Fitting a nanobody to an acidic face of acyl carrier protein

The site on this acyl carrier protein from Eubacteriales poses a mixed chemical problem. Its mostly helical surface sets greasy and aromatic side chains among aspartates and glutamates, so a binder has to cover nonpolar patches without stranding charges that prefer water. All structures and effects on binding here come from a model, with nothing measured in the lab.

Target sequence: MERLLLESMADILETEVEKLNLETEFKTEEYDWDSLKGYAILVMLEEEFQVEMPVDDFIEAKKIQDLFNYIHTHTDR

Starting nanobody: EVQLLESGGGLVQAGDSLRLSCAASGRTSSISHMGWFRQAPGKEREFVAAISLRSGLTYYADSVKGRFTISRDNAKNTVYLQMNSLKPEDTAIYYCAAREKGAAYRFINFEANQYWGQGTQVTVSS

The predicted pose of the binder on its target:
Amino acid sequence: MERLLLESMADILETEVEKLNLETEFKTEEYDWDSLKGYAILVMLEEEFQVEMPVDDFIEAKKIQDLFNYIHTHTDR
Amino acid sequence: EVQLLESGGGLVQAGDSLRLSCAASGRTSSISHMGWFRQAPGKEREFVAAISLRSGLTYYADSVKGRFTISRDNAKNTVYLQMNSLKPEDTAIYYCAAREKGAAYRFINFEANQYWGQGTQVTVSS
């Protein structure tokens, strides 16, 4: 679960998975954050993890840990 | 193998509304999301709004939140963009896009792995 999330985030953020961890703040200028990356993450959560994260919850997410926690809470884990 | 047909563009005044439509045809069973992008002269194409065809969840660019609404009619394989309180900065060619299930997620592949309409012009005069 964690490794797949980090690999998917590395793909979306256009960086190496080895530079990411759960404490990474993904909505920062380091990753040239924009709304398209936000959309891509929501698509990835739906297709890879079968979770439908509401936009209001996504707006509040700051770290990859927040995405991991949402996935964990909304799957049979 | 998916064709997208946009309609509804035009010339309007600031403060007016327009409704864009995008009808998908062909092998539409593999389409997971549909949405709208726009491109103003001299600028890069930018994301406007998208909707999951399965869940109905929507996502909007900050510049259009509260003014634009995306919706779907799955029986007609059609999505709509209701554009209210239009501003001159909304002037652009609006492109419908459809995402094939299982495509890559990274930003460049996201654009490359979508089906695109030919675009419809929206012009908002002051």

Numbering runs sequentially along each chain, without an antibody scheme. Edits are always in the binder, and each trial is compared with the incumbent, the best design so far.

What happens with S32A and R106H? In CDR1, S32 hydrogen-bonds to target E47, while in CDR3, R106 forms a salt bridge and a backbone hydrogen bond with target D11. The pair is predicted to bind better and becomes the incumbent. A32 rests against E47, and H106 hydrogen-bonds to D11. The pose shifts: binder H33 trades its hydrogen bond to target E46 for one to Y39, and binder R54 reaches target Q50. The gain may lie in this reseating, and neither edit can be credited alone.

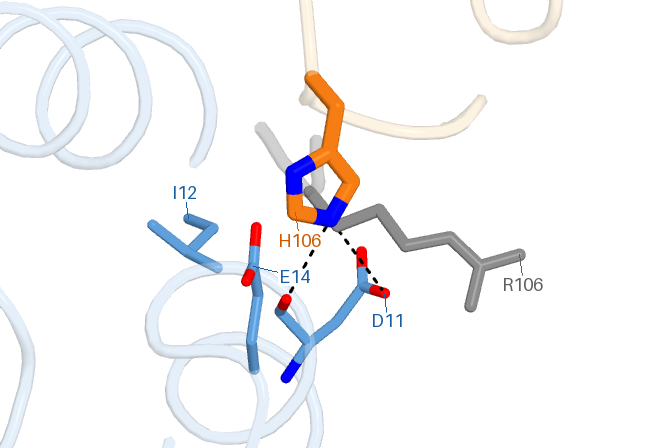
R106H beside target D11, I12 and E14, with the old side chain gray, the new one orange and the target's residues blue. In every panel, a dashed line is a polar contact in that particular model; the description keeps to bonds found in a majority of the models.

How do the CDR3 edits R99K and F107L fare? R99 makes a salt bridge with target E47, and F107 lies against target Y39, A40 and V43. Predicted binding is greatly reduced. K99 keeps the bridge, but L107 has no lasting contact, which suggests that leucine cannot fill the space the ring covers.

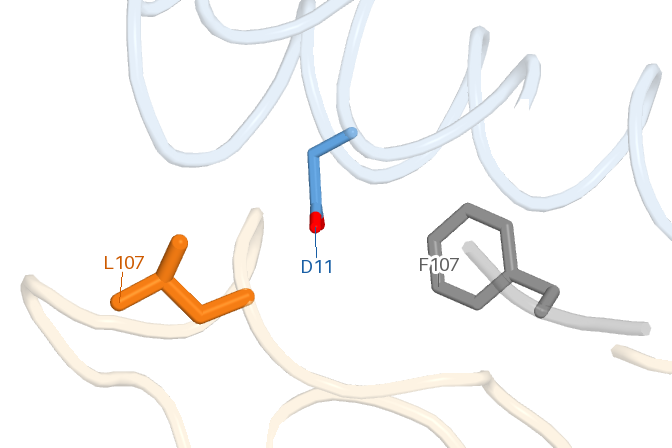
F107L with target D11, the old binder overlaid on the new pose.

What follows from R54K with Y105H? R54, in CDR2, pairs with target E52 and hydrogen-bonds to the Q50 backbone. Y105, in CDR3, spreads over target I12, V43, M44 and E47 and hydrogen-bonds to E48. The variant is predicted to bind far worse. K54 loses its hold despite keeping the charge, and H105 only grazes target D11. The smaller ring probably cannot span the nonpolar patch, though either loss could matter.

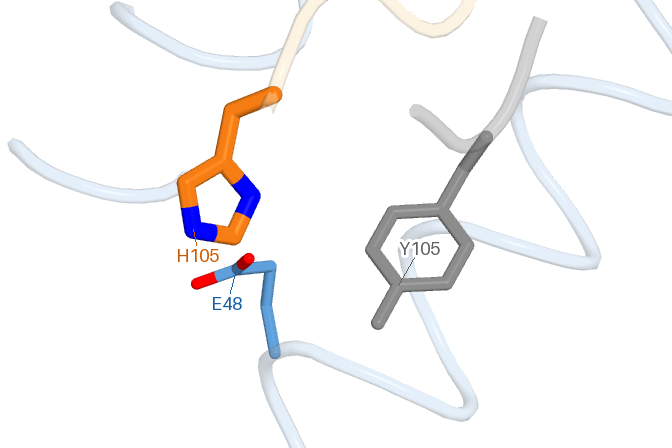
Y105H with target E48, the old binder overlaid on the new pose.

What about I51Y and E100K? I51 in CDR2 only brushes target Y39, and E100 in CDR3 only brushes target E47. These edits are expected to reduce affinity. Both new side chains stay just as marginal, so the contacts do not explain the drop. A charge that suits an acidic target is not enough here.

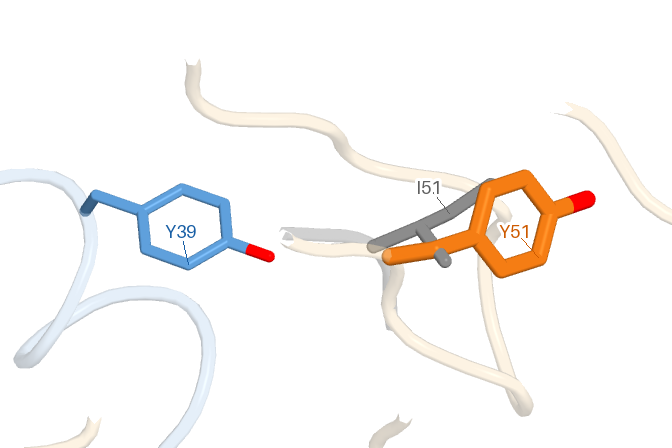
I51Y near target Y39.

What does the added bulk of A50Y and A104I do? A50 in CDR2 hardly meets target Y39, and A104 in CDR3 has no stable contact. The result is far inferior by the score. Y50 reaches target V43 and I104 reaches M44, but the pose moves, and binder H33 and L57 lose their hydrogen bonds to Y39. The larger groups seem to displace better contacts than they make.

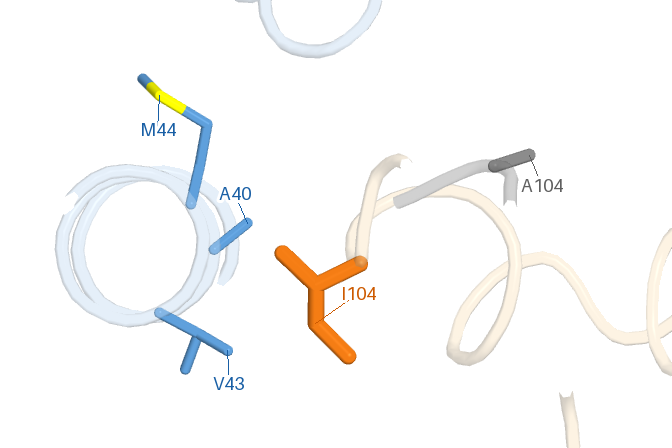
A104I with target A40, V43 and M44, the old binder overlaid on the new pose.

And the smaller residues of A50G and Y59I? A50 skims target Y39, while Y59, also in CDR2, lies along target S35, L36 and Y39, hydrogen-bonding to S35 and the L36 backbone. Predicted binding is sharply reduced. G50 remains peripheral, and I59 retains only Y39. Isoleucine has neither tyrosine's reach nor its hydroxyl, a plausible cause of the loss.

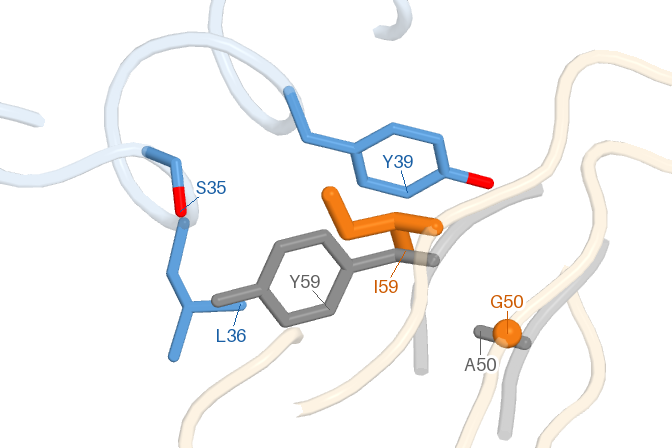
Y59I and A50G with target S35, L36 and Y39.

Where do T58S and R99Y lead? T58 in CDR2 is at the fringe of target Y39, and R99 supplies a salt bridge to target E47. This design is predicted to bind much worse. S58 just grazes target V55, Y99 finds no steady partner, and in the shifted pose binder R54 leaves target Q50. Removing the positive charge beside E47 is the likelier cause.

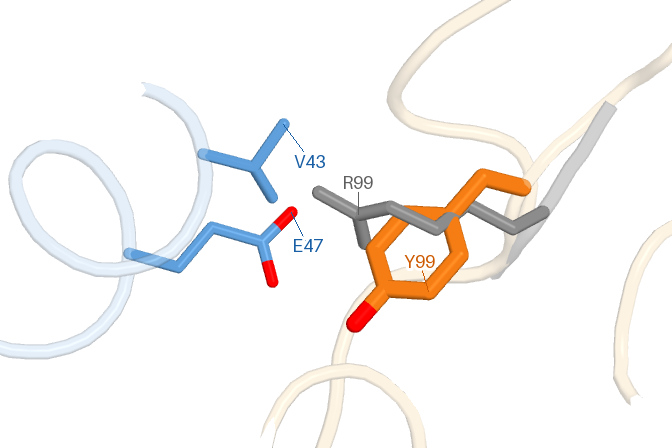
R99Y with target V43 and E47, the old binder overlaid on the new pose.

How does the interface respond to T58M and Y105K? T58 has little contact, whereas Y105 covers the target patch around I12, V43 and M44 and bonds to E48. The pair is expected to reduce affinity greatly. M58 stays marginal, and K105 turns to form a salt bridge with target D11. A new ion pair appears to be poor payment for the surface a tyrosine buries.

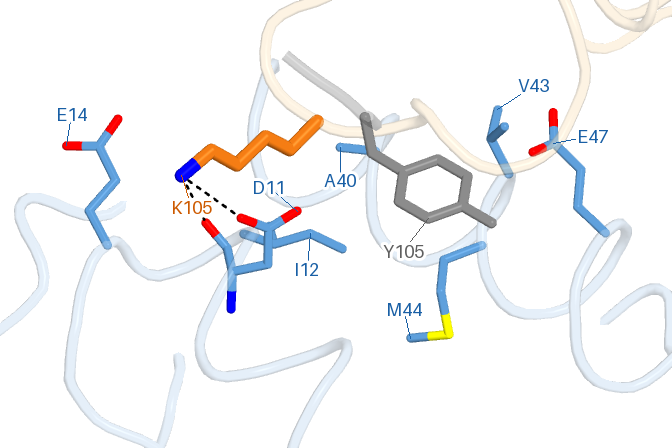
Y105K with target D11, I12, V43, M44 and E47.

What if CDR2 takes the amides L57Q and Y59N? L57 leans on target Y39 and L42, with a backbone hydrogen bond to Y39, and Y59 holds target S35, L36 and Y39. By the score, the variant is markedly inferior. The pose changes, Q57 bonds to the backbone of target M53 and V55, and N59 touches only Y39. These polar groups probably cover the area around Y39 less well than leucine and a ring.

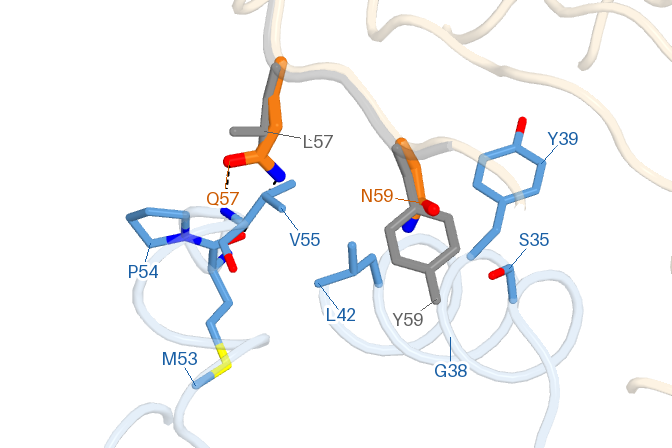
L57Q and Y59N with target S35, Y39, L42, M53 and V55, the old binder overlaid on the new pose.

What comes of R54G with R99H? These arginines form salt bridges with target E52 and E47, respectively. The design is predicted to bind far worse. The model finds no reliable pose, so new contacts cannot be read. Giving up both positive charges against an acidic surface may be responsible.

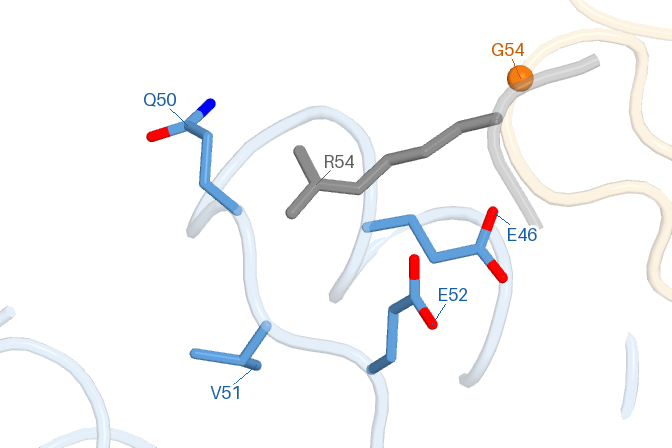
R54G with target E46, Q50, V51 and E52.

How does R99K do alongside F110L? R99 pairs with target E47, and F110 in CDR3 has no steady contact in the incumbent. The combination is expected to enhance affinity, and both edits are carried into the new incumbent. K99 preserves the salt bridge and L110 stays off the target, so the contacts leave the gain unexplained. Since lysine is tolerated here, F107L looks like the cause of the earlier loss with R99K.

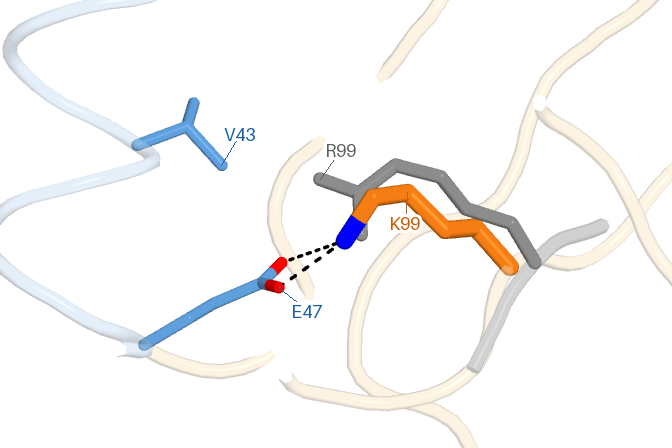
R99K with target V43 and E47.

What is the effect of A103G and F107L? In CDR3, A103 brushes target E47 and F107 sits against target Y39 and A40. Predicted binding is much reduced. G103 only skims target E48, and L107 again makes no lasting contact. Glycine may loosen the loop, but the missing ring is the shared suspect.

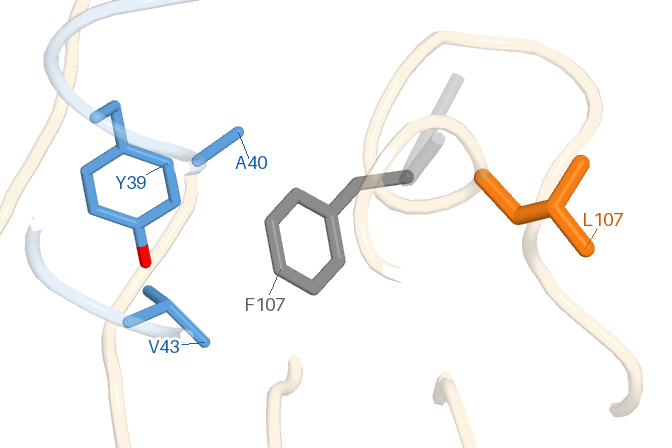
F107L with target Y39, A40 and V43.

What do R54N and L57F do to CDR2? R54 lies along target E46, Q50 and E52, and L57 meets target Y39 and L42. The pair is far inferior by the score. No trustworthy pose emerges. Asparagine may be too short or phenylalanine too bulky, and the trial cannot separate the two.

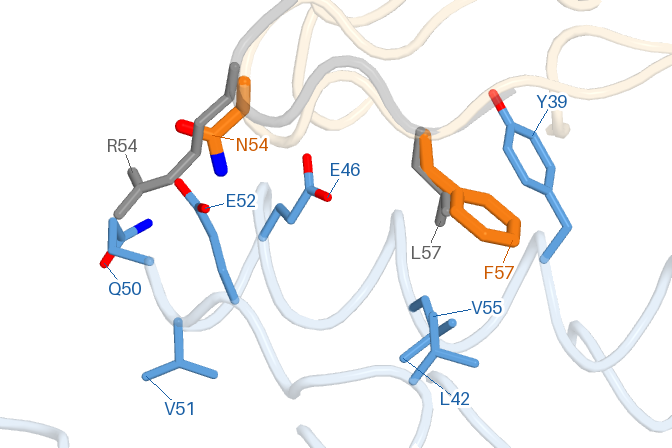
L57F and R54N with target Y39, L42, E46, Q50 and E52, the variant overlaid on the earlier pose.

How does A103V combine with F107L? A103 is at the edge of target E47, and F107 covers target Y39 and A40. The variant is predicted to bind much worse. Neither new residue keeps steady contact, and gains elsewhere, such as binder A50 against Y39, do not compensate. A smaller and a larger residue at 103 fare alike, again pointing to leucine at 107.

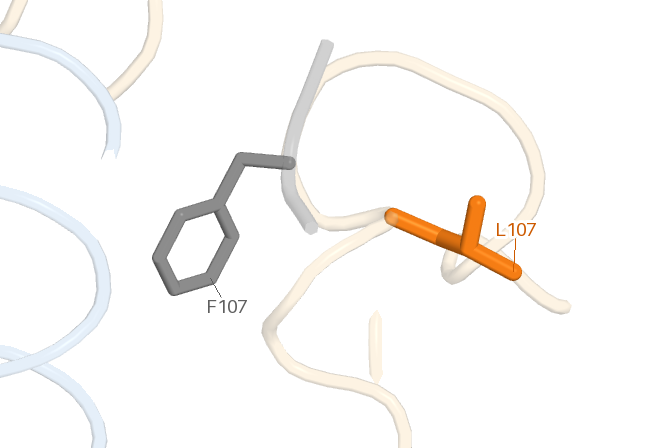
F107L, the old binder overlaid on the new pose, with no target residue close enough to draw.

What about K99H with F107Y? K99 is paired with target E47, and F107 rests on target Y39 and A40. A large reduction in affinity is expected. Y107 touches a wider area, including target I12, V43 and M44, and hydrogen-bonds to E48, but it leaves Y39, as does binder H33. H99, probably uncharged, has no steady partner. The extra contacts do not seem to offset the lost bridge and grip on Y39.

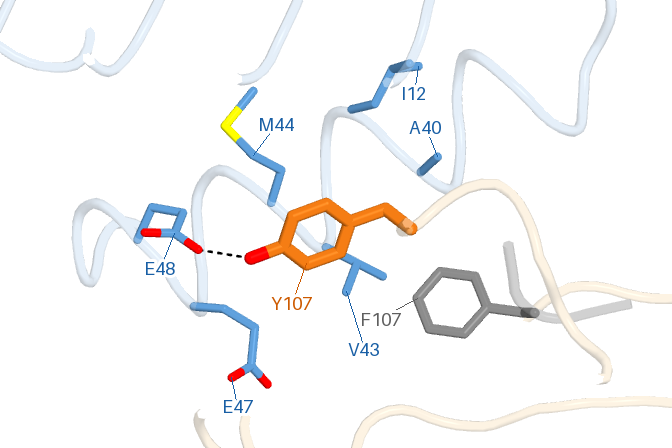
F107Y with target I12, A40, V43, M44, E47 and E48, the old binder overlaid on the new pose.

What changes with H106N and L110P? H106 hydrogen-bonds to target D11 and touches I12 and E14, while L110 has no stable contact. Predicted binding is essentially unchanged, and the incumbent stays. Neither new residue holds on to the target, which suggests that the histidine's contacts at this edge contribute little.

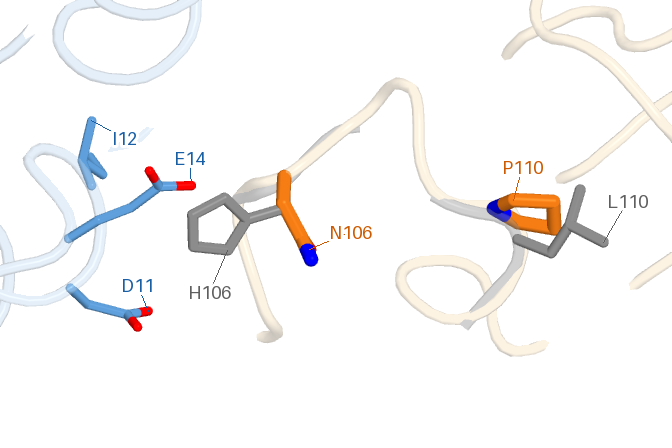
H106N and L110P with target D11, I12 and E14.

How do S55T and K101D turn out? S55 in CDR2 hydrogen-bonds to target E46 and touches E52, and K101 in CDR3 lightly meets target E47. The design is predicted to bind far worse. Its pose is too uncertain to interpret. Aspartate could be repelled by the nearby glutamates, or threonine's methyl could crowd the bond to E46.

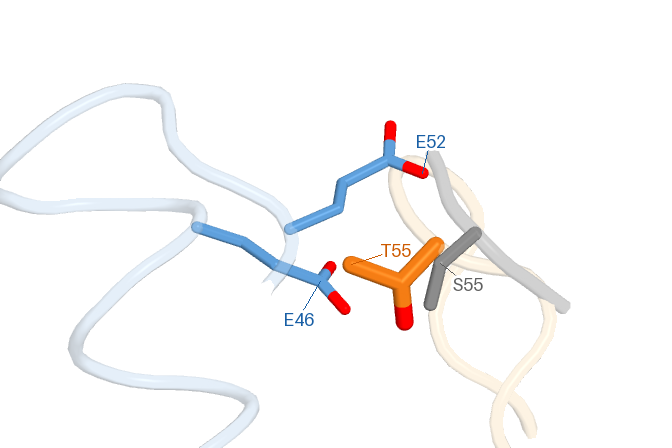
S55T with target E46 and E52, the variant overlaid on the earlier pose.

What results from R54M and G102S? R54 bonds to target E52 and the Q50 backbone, and G102 in CDR3 makes a backbone hydrogen bond to target E47. Predicted binding is about the same, so the incumbent remains. M54 lies against target E46 and E47, while S102 keeps the backbone bond and adds one to target E48. The salt bridge at 54 thus appears dispensable, at least when methionine's packing and serine's new bond come together.

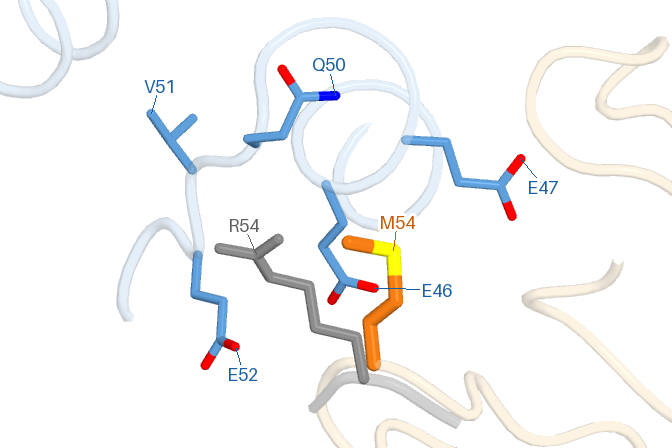
R54M with target E46, E47, Q50, V51 and E52.

What happens when H106Y accompanies F107L? H106 bonds to target D11, and F107 contacts target Y39 and A40. The pair is greatly inferior by the score. Y106 touches target D11 and I12 without the hydrogen bonds, L107 again lacks steady contact, and binder Y105 loses target V43. A ring next door apparently cannot replace the one at 107.

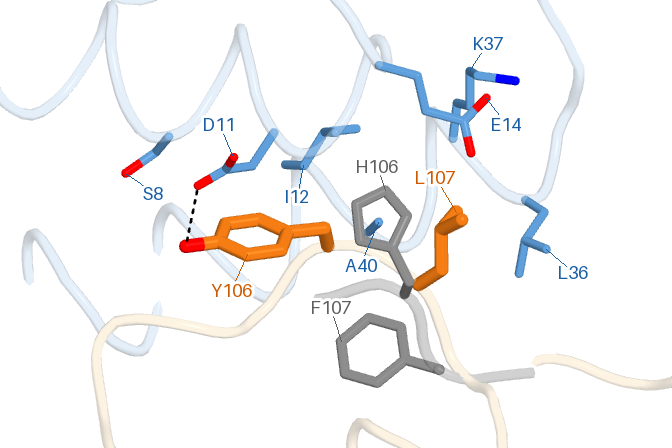
H106Y and F107L with target D11, I12, E14, L36 and A40, the old binder overlaid on the new pose.

The best design overall carries S32A, R99K, R106H and F110L. It is predicted to bind far better than the start, with a confidently modelled interface.

Final sequence: EVQLLESGGGLVQAGDSLRLSCAASGRTSSIAHMGWFRQAPGKEREFVAAISLRSGLTYYADSVKGRFTISRDNAKNTVYLQMNSLKPEDTAIYYCAAKEKGAAYHFINLEANQYWGQGTQVTVSS

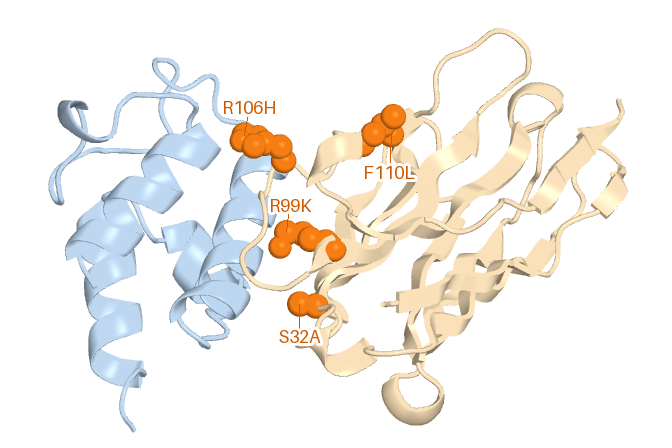
The whole final complex, target pale blue and binder pale orange, with side chains that differ from the start as orange spheres.

What does this target want from a binder? The predictions favor aromatic cover for its nonpolar middle: binder Y105 over target I12, V43 and M44 with a hydrogen bond to E48, F107 on target Y39 and A40, and Y59 along target S35 and L36. Binder H33 and L57 complete the hold on Y39. Around this, they favor lysine or arginine at binder 99 facing target E47, and keeping the serines at 52 and 55 that bond to target E46. Binder 54 does best with a long side chain, arginine or, alongside S102, methionine, while 106 and 110 seem more forgiving.

Because edits come in pairs, each preference is an inference. The predictions weigh against leucine at 107, nonaromatic or smaller replacements for the two tyrosines, loss of the charge at 99, added bulk at 50 and 104 together, and possibly an acid at 101. New contacts are poor guides when they cost the ones around target Y39 and E47.